Designing a nanobody against a DAGKc domain-containing protein

The target, from Actinomycetes: MSAPESRPVDQAGPDPLLVLLDPAARQSDGESVRIARDVLCGGADVKVVLPESPSELDRALARRGRRRPVVIGSDLAVQRALQALHRHRELGADVLGVVPVGHPRSVAAIRALGVPPEPVAAARAVIRGSSRKLDLLIDDGGGVVLGGLRIHPYRQGRTGGWRSLWAKLAAAEQATAPAGHPRLRIEADGCLLADVHQPPCRLDITVPADEGVLELLLRTGGEPRRLRAGSLTVSGRGFGCEADGHPIGPVGARTWTVHAGAWELLLPAG

The starting nanobody: QVQLQESGGGLVQPGGSLRLSCAASGTIFKDTNMGWYRQAPGKERELVASIRPSGRTNYAESVEGRFTISRDNVKNTLYLQMNSLKPEDTAMYYCRDINSRSWGQGTQVTVSS

Backbone model:
């Protein structure tokens, strides 16, 4: 058998489902959740769980049996499910279904991967769609990135927070770093791109879904540098990062690696 | 409780073939997701291929087109046919009952001249 192919819609009946319902999605848009559940229940044997913690998510997945995991929620909810599967070396062993529910920005990575924005269409793709292998960016702590990662030098102000730092760096490259301020060392595939003497203002990473590389845009005040790599290591006194629009918090060193074809997502047959 | 016994590993030249088998007991085999994993020295254990009760398969990109996972629900046996073997395929190969998160003991595959 050569490369795995998308499954034909009518070759086999749908697997039973484990729906991982994001509590935030139910609170913010209960109608879309209800619609998605109605479509899924009409097409498959469904068990619904509402994990309210990482440990509840782990337990739900450990007890899934034959059920295919389906996330109803945001990019963050998908990230959390993939992280749990990765911790247990089950990433890639299941085909994941997704019904996006949330603010448009909170489902942007899912949409970019081809998941329909409407609850009915997304739920139908879970029931009758075909699967597609996708890349995943995974850090050395087990965190995952679906589509984009932004890294910046972290400066802890007395009143500043994670979001405040992002806003300042994004809105104005006005920060001047006197000697002795935190600086970044950046390596891609073992090659030094920046050291502590010339830290970048911002580093943007995108993960093309099926190319086996990350794309890196390094901004240092001059012309931006664009690179492709399989891994990225960032170290320094501390830096902030945002994965798929969600802050990861300040860290001192972290390595991200592209895992080609690491997960599989149900998408509309095409 | 779940018991998984791998066999079929060995030494083979590049370009050669091997077929791994995994006998399963203590589980309802026809109802469980099964997988083959491998671990090279100094590396993390990685998924190579999986197969669901429906027969749906999934493969790591590095083995796609060269390896074939299959199952025999009458004999409760999982198989991995490995063709066009490369030195990079050298690893300990493990059978796994994914639903119960149970591992076999492993069988060594070594690809070298």
């Amino acid at each position: 058998m050569s490369a795995p192919e998308s499954r034909p819609v009518d070759q086999a009946g749908p697997d039973p489902l484990l729906v991982l319902l994001d509590p935030a999605a139910r609170q913010s848009d209960g109608e879309s959740v209800r619609i998605a559940r109605d479509v899924l229940c009409g097409g498959a044997d469904v068990k619904v769980v509402l994990p309210e913690s990482p440990s509840e998510l782990d337990r739900a997945l450990a007890r899934r049996g034959r059920r295919r995991p389906v996330v109803i929620g945001s990019d963050l909810a998908v990230q959390r499910a993939l992280q749990a599967l990765h911790r247990h070396r089950e990433l890639g062993a299941d085909v994941l279904g997704v019904v996006p529910v949330g603010h448009p920005r909170s489902v942007a990575a899912i949409r970019a991967l081809g998941v329909p924005p409407e609850p009915v269409a997304a739920a139908r793709a879970v029931i009758r769609g075909s699967s597609r292998k996708l890349d995943l960016l995974i850090d050395d702590g087990g965190g995952v990135v679906l589509g984009g990662l932004r890294i910046h030098p972290y400066r802890q102000g007395r009143t500043g927070g994670w979001r405040s730092l992002w806003a300042k760096l994004a809105a104005a490259e006005q920060a001047t770093a006197p000697a002795g301020h935190p600086r970044l060392r950046i390596e891609a595939d073992g090659c030094l791109l920046a050291d502590v003497h010339q830290p970048p203002c911002r580093l943007d990473i995108t993960v093309p879904a099926d190319e086996g590389v990350l794309e890196l845009l390094l901004r240092t005040g001059g012309e931006p540098r664009r690179l492709r790599a399989g891994s990225l290591t960032v170290s320094g006194r501390g830096f902030g990062c945002e994965a798929d629009g969600h802050p990861i918090g300040p860290v001192g060193a972290r390595t991200w690696t592209v895992h080609a074809g690491a997960w599989e997502l149900l998408l509309p047959a095409g | 409780q779940v018991q998984l016994q791998e066999s079929g590993g060995g030494l083979v030249q590049p370009g050669g073939s091997l077929r791994l088998s995994c006998a399963a007991s203590g589980t309802i085999f026809k109802d469980t997701n099964m997988g083959w994993y491998r671990q090279a020295p100094g590396k993390e254990r990685e998924l190579v291929a999986s197969i669901r009760p429906s027969g749906r398969t999934n493969y790591a990109e590095s083995v796609e087109g060269r390896f074939t996972i299959s199952r025999d629900n009458v004999k409760n046996t999982l198989y991995l046919q490995m063709n066009s073997l490369k030195p990079e395929d050298t690893a300990m190969y493990y059978c796994r009952d994914i639903n119960s998160r149970s591992w076999g003991q492993g069988t060594q595959v070594t690809v070298s001249s």

The site is mostly loop, spanning target R64 to R66 and R89 to V95, with charged residues such as D15, R68, K133 and E264 nearby. All structures and binding effects here come from computation, not experiment.

Each design is compared with the parent, the best sequence so far. Swapped residues belong to the nanobody, numbered sequentially, and the residues they touch belong to the target.

Problem: What does R56W+R96H+I98M+R101H do? R56 sits near target R68, and I98 grazes R64, E90 and A93. R96 and R101 both form salt bridges with E90.

Solution: This design is expected to be a much weaker binder, with no reliable docked position. Losing both arginines at E90 is a plausible cause, though the swaps cannot be separated.

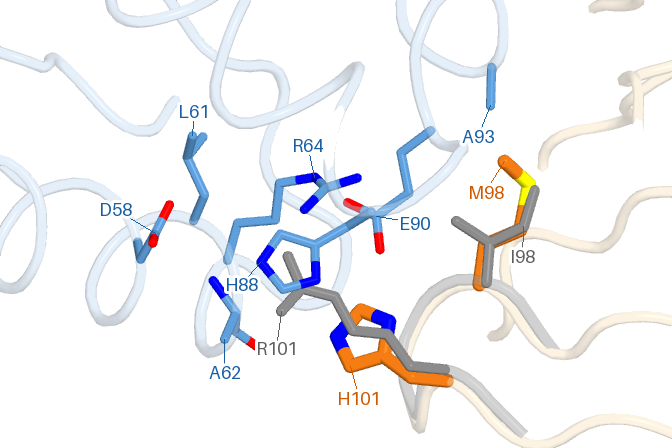
R101H and I98M overlaid on the parent's pose near target A62, H88 and E90, with old side chains gray, new ones orange and target residues blue. In every panel, a dashed line is a polar contact in that particular model; the discussion ignores those that don't recur across predictions.

Problem: What about S50I, in CDR2, where serine rests against target A93?

Solution: Predicted binding is about the same. Isoleucine touches G92 as well, while nanobody R52 trades its D94 salt bridge for backbone hydrogen bonds to G92 and A93. Gains and losses may cancel, and the parent stays.

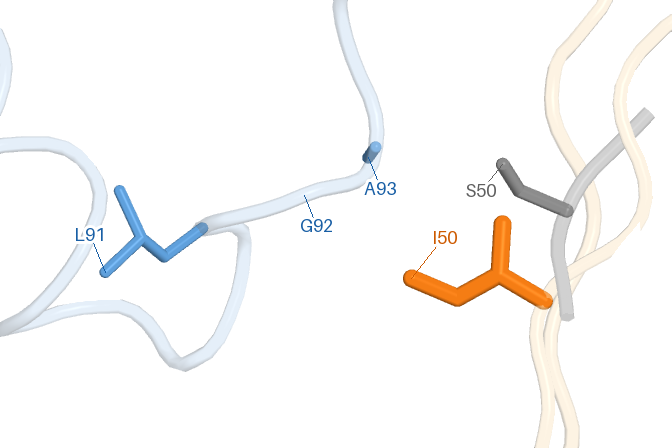
S50I beside target L91, G92 and A93.

Problem: How does D31Y+Y59M+R96T+N99D fare? D31 pairs with target R66, the Y59 backbone bonds to K133, R96 pairs with E90, and N99 touches G65.

Solution: A far weaker binder is expected, and its placement is uncertain. Removing the charges facing R66 and E90 may be responsible, but no single swap can be blamed.

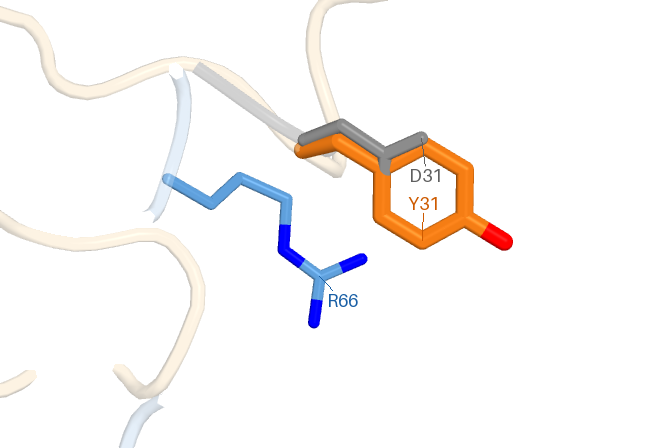
D31Y overlaid on the parent's pose by target R66.

Problem: Does T57S matter, at a CDR2 position without a lasting target contact?

Solution: Expected binding hardly moves. Serine makes no lasting contact either, so the missing methyl group probably matters little. The parent is kept.

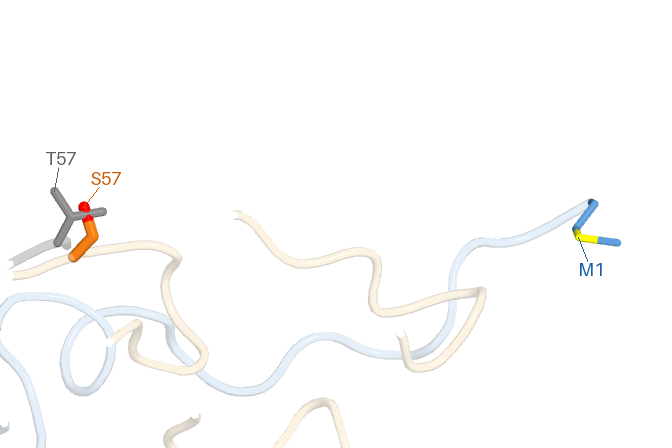
T57S with target M1.

Problem: What happens with N99M, where the CDR3 asparagine lies against target G65?

Solution: The result is expected to be a weaker binder. Methionine still touches G65, but nanobody R101 no longer nestles against E90. A small polar side chain may suit this exposed backbone better.

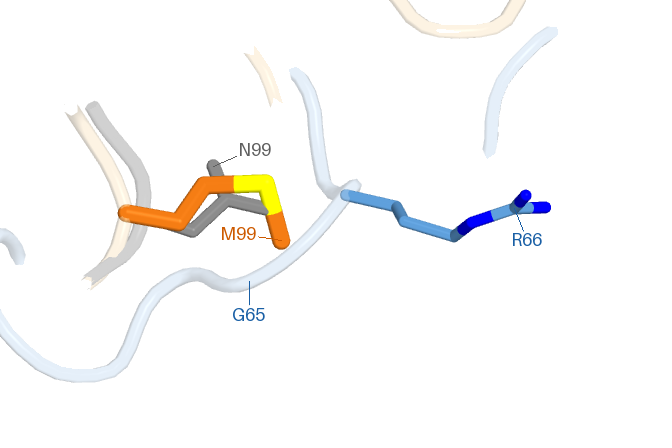
N99M near target G65 and R66.

Problem: What does R101P do? This CDR3 arginine lies along target A62 and H88 and pairs with E90.

Solution: The proline version is expected to bind much more weakly and cannot be placed with confidence. Proline lacks arginine's charge and reach and also constrains the backbone, any of which could hurt.

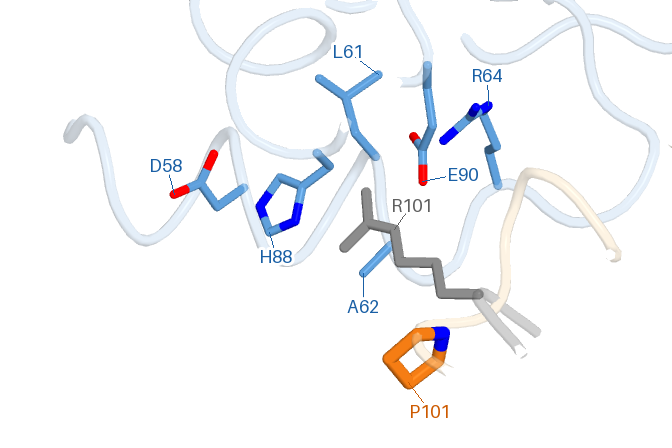
R101P overlaid on the parent's pose near target A62, H88 and E90.

Problem: How about N33M+S54G+N58K+Y59F? N33 brushes target G65 and D94, and S54 has no regular partner. N58 hydrogen-bonds to the G92 backbone, and Y59's own backbone bonds to K133.

Solution: This combination is expected to be a stronger binder and becomes the parent. M33 and K58 both settle against A93 and D94, and K58 forms a salt bridge with E264. F59 keeps the backbone bond, while nanobody R101 gains a salt bridge to target D58. Closer packing and added charge pairing probably help, though the credit belongs to the set.

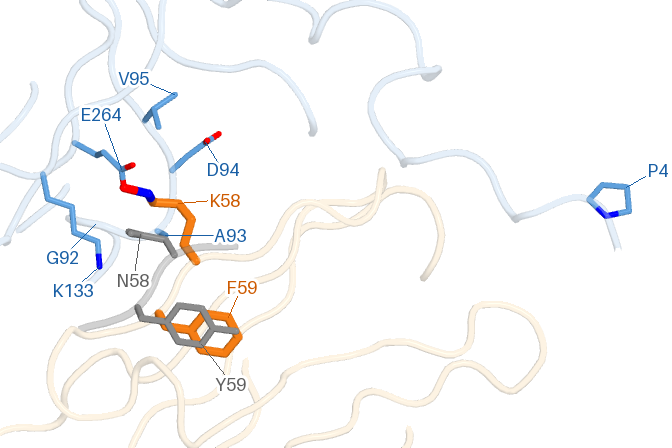
N58K and Y59F near target A93, D94, K133 and E264.

Problem: What follows from K30R+D31L+K58N+R101G? K30 skims target R66, D31 pairs with it, K58 pairs with E264, and R101 with D58 and E90.

Solution: Predicted binding falls sharply, leaving no trustworthy pose. Stripping salt bridges from across the interface likely explains it, and the loss of R101 echoes R101P.

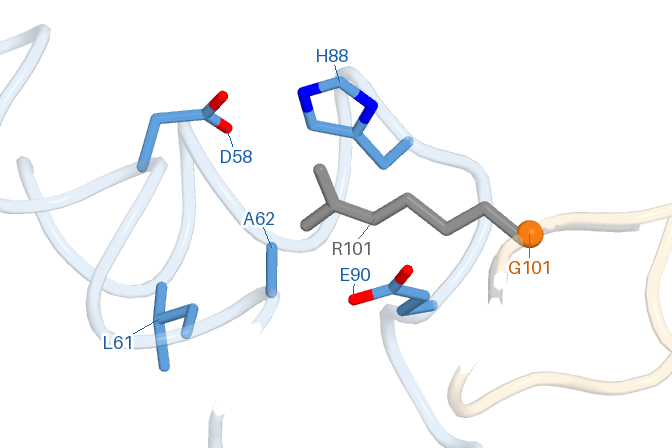
R101G overlaid on the parent's pose near target D58, H88 and E90.

Problem: What about F59T, at a residue that bonds to target K133 through its backbone?

Solution: Neither stronger nor weaker binding is expected, so F59 stays. Threonine makes the same backbone bond, which suggests the ring is dispensable.

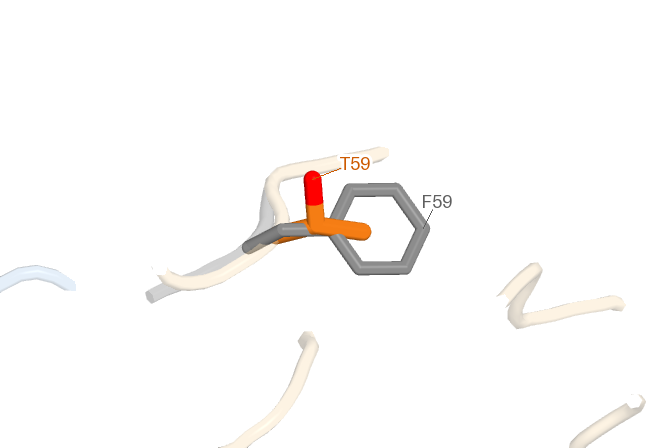
F59T, with no target residue close enough to draw.

Problem: How does R96Q fare? This CDR3 arginine pairs with target E90 and hydrogen-bonds to the backbone of H88 and R89.

Solution: On its own, this swap is expected to make a far weaker binder, with no dependable pose. Glutamine can hydrogen-bond but is shorter and neutral, so charge and reach both seem important.

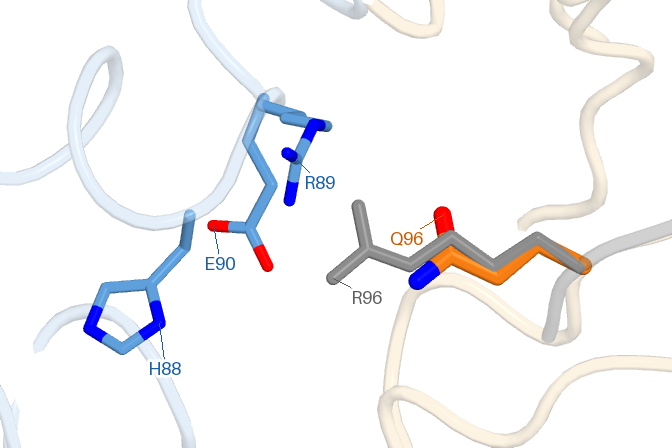
R96Q by target H88, R89 and E90.

Problem: What does R52Y do? In CDR2, R52 pairs with target D15 and D94 and bonds to the R66 backbone, despite the like-charged R68 nearby.

Solution: Much weaker binding is predicted, and the docking becomes uncertain. A neutral, rigid ring probably cannot replace a positive charge shared between aspartates.

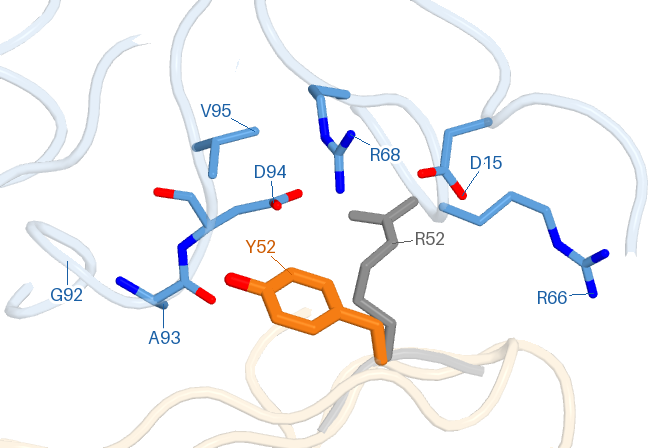
R52Y overlaid on the parent's pose near target D15, R66 and D94.

Problem: What about S50E? In this parent, serine touches target A93 and hydrogen-bonds to its backbone.

Solution: With glutamate, the nanobody is expected to be a much weaker binder, lacking a convincing pose. Since isoleucine was tolerated earlier, the likelier trouble is burying a negative charge near target D94, not size alone.

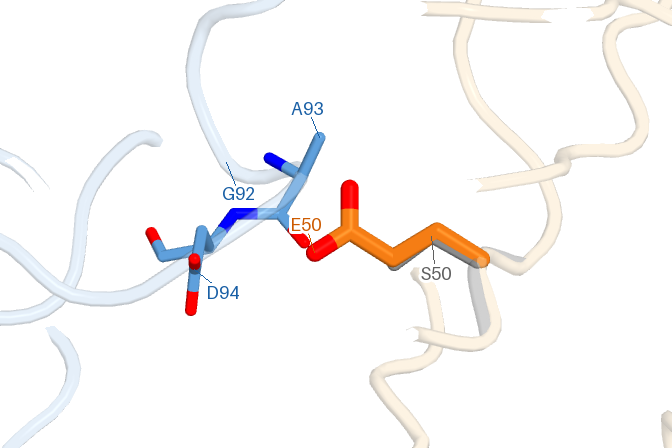
S50E overlaid on the parent's pose by target G92, A93 and D94.

Problem: How does F59K compare, given F59's backbone bond to target K133?

Solution: The prediction is essentially unchanged, and so is the parent. The backbone bond survives, while nanobody E64 loses its salt bridge to K133 at no evident cost.

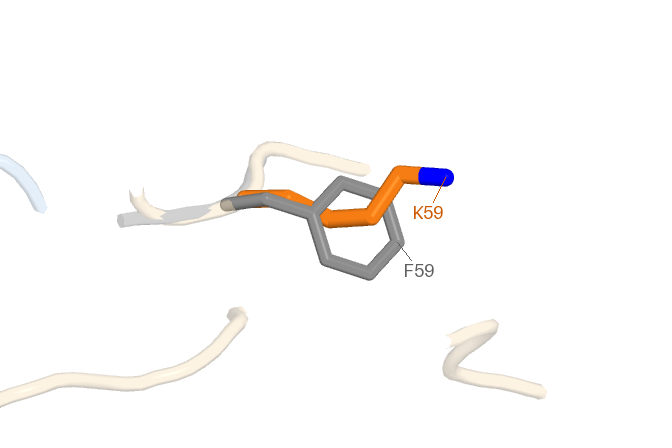
F59K, with no target residue within drawing range.

Problem: What happens with R56T, where the CDR2 arginine sits close to target R68?

Solution: A stronger binder is expected, and this design becomes the parent. Threonine makes no persistent contact, so the gain probably comes from relieving repulsion between positive charges. R56W also removed that charge, but its companion swaps may have masked any benefit.

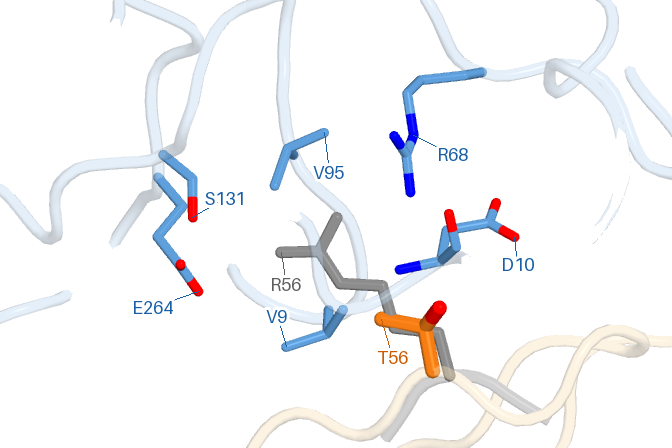
R56T near target R68, V95 and E264.

Problem: What does D31Y+M33H+S50I+R52Q do? D31 pairs with target R66, M33 covers A93 and D94, S50 bonds to A93, and R52 pairs with D15 and D94.

Solution: This one is expected to bind far more weakly, with no credible pose. Losing the charge at 52 is a likely contributor, as with R52Y, though the other swaps may add to it.

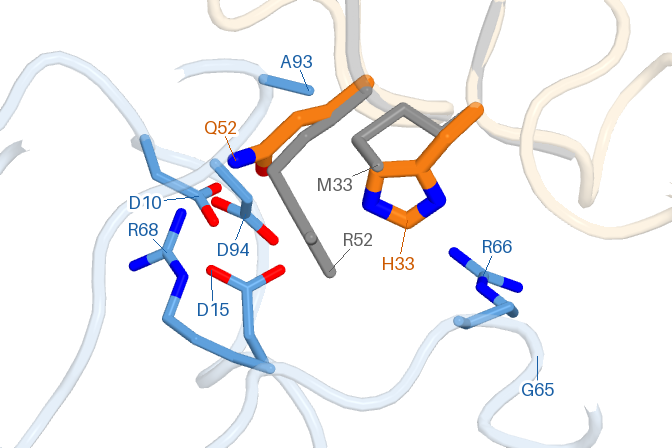
R52Q and M33H overlaid on the parent's pose near target D15, A93 and D94.

The best design overall carries N33M+S54G+R56T+N58K+Y59F. It has a confidently modelled interface and is expected to be a stronger binder than the start.

Its sequence: QVQLQESGGGLVQPGGSLRLSCAASGTIFKDTMMGWYRQAPGKERELVASIRPGGTTKFAESVEGRFTISRDNVKNTLYLQMNSLKPEDTAMYYCRDINSRSWGQGTQVTVSS

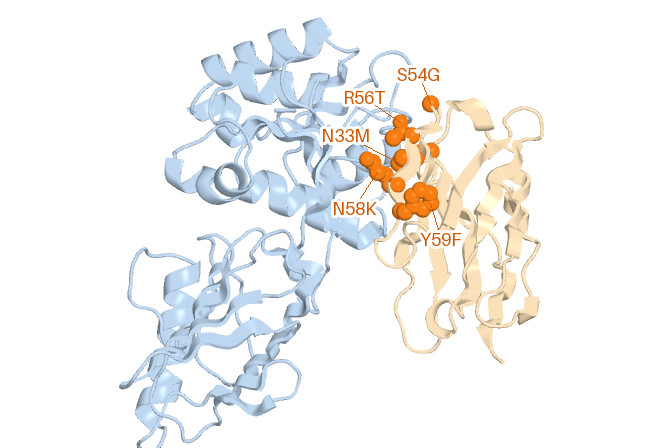
The final complex, target pale blue and nanobody pale orange, with side chains changed from the start as orange spheres.

The predictions favor long, positive side chains facing the target's acidic residues: nanobody R96 and R101 at E90, and R52 at D15 and D94. Nanobody Y37, E44, R45 and W103 surround target R89, and D31 pairs with R66, though none was tested alone. Methionine at 33 and lysine at 58, which reaches target E264, are favored as part of a set.

Nanobody position 50 accepts serine or isoleucine against target A93, position 99 prefers asparagine to methionine, and position 59 tolerates varied side chains. The predictions argue against removing the arginines at 52, 96 or 101, putting a negative charge at 50, or keeping a positive one at 56 beside target R68.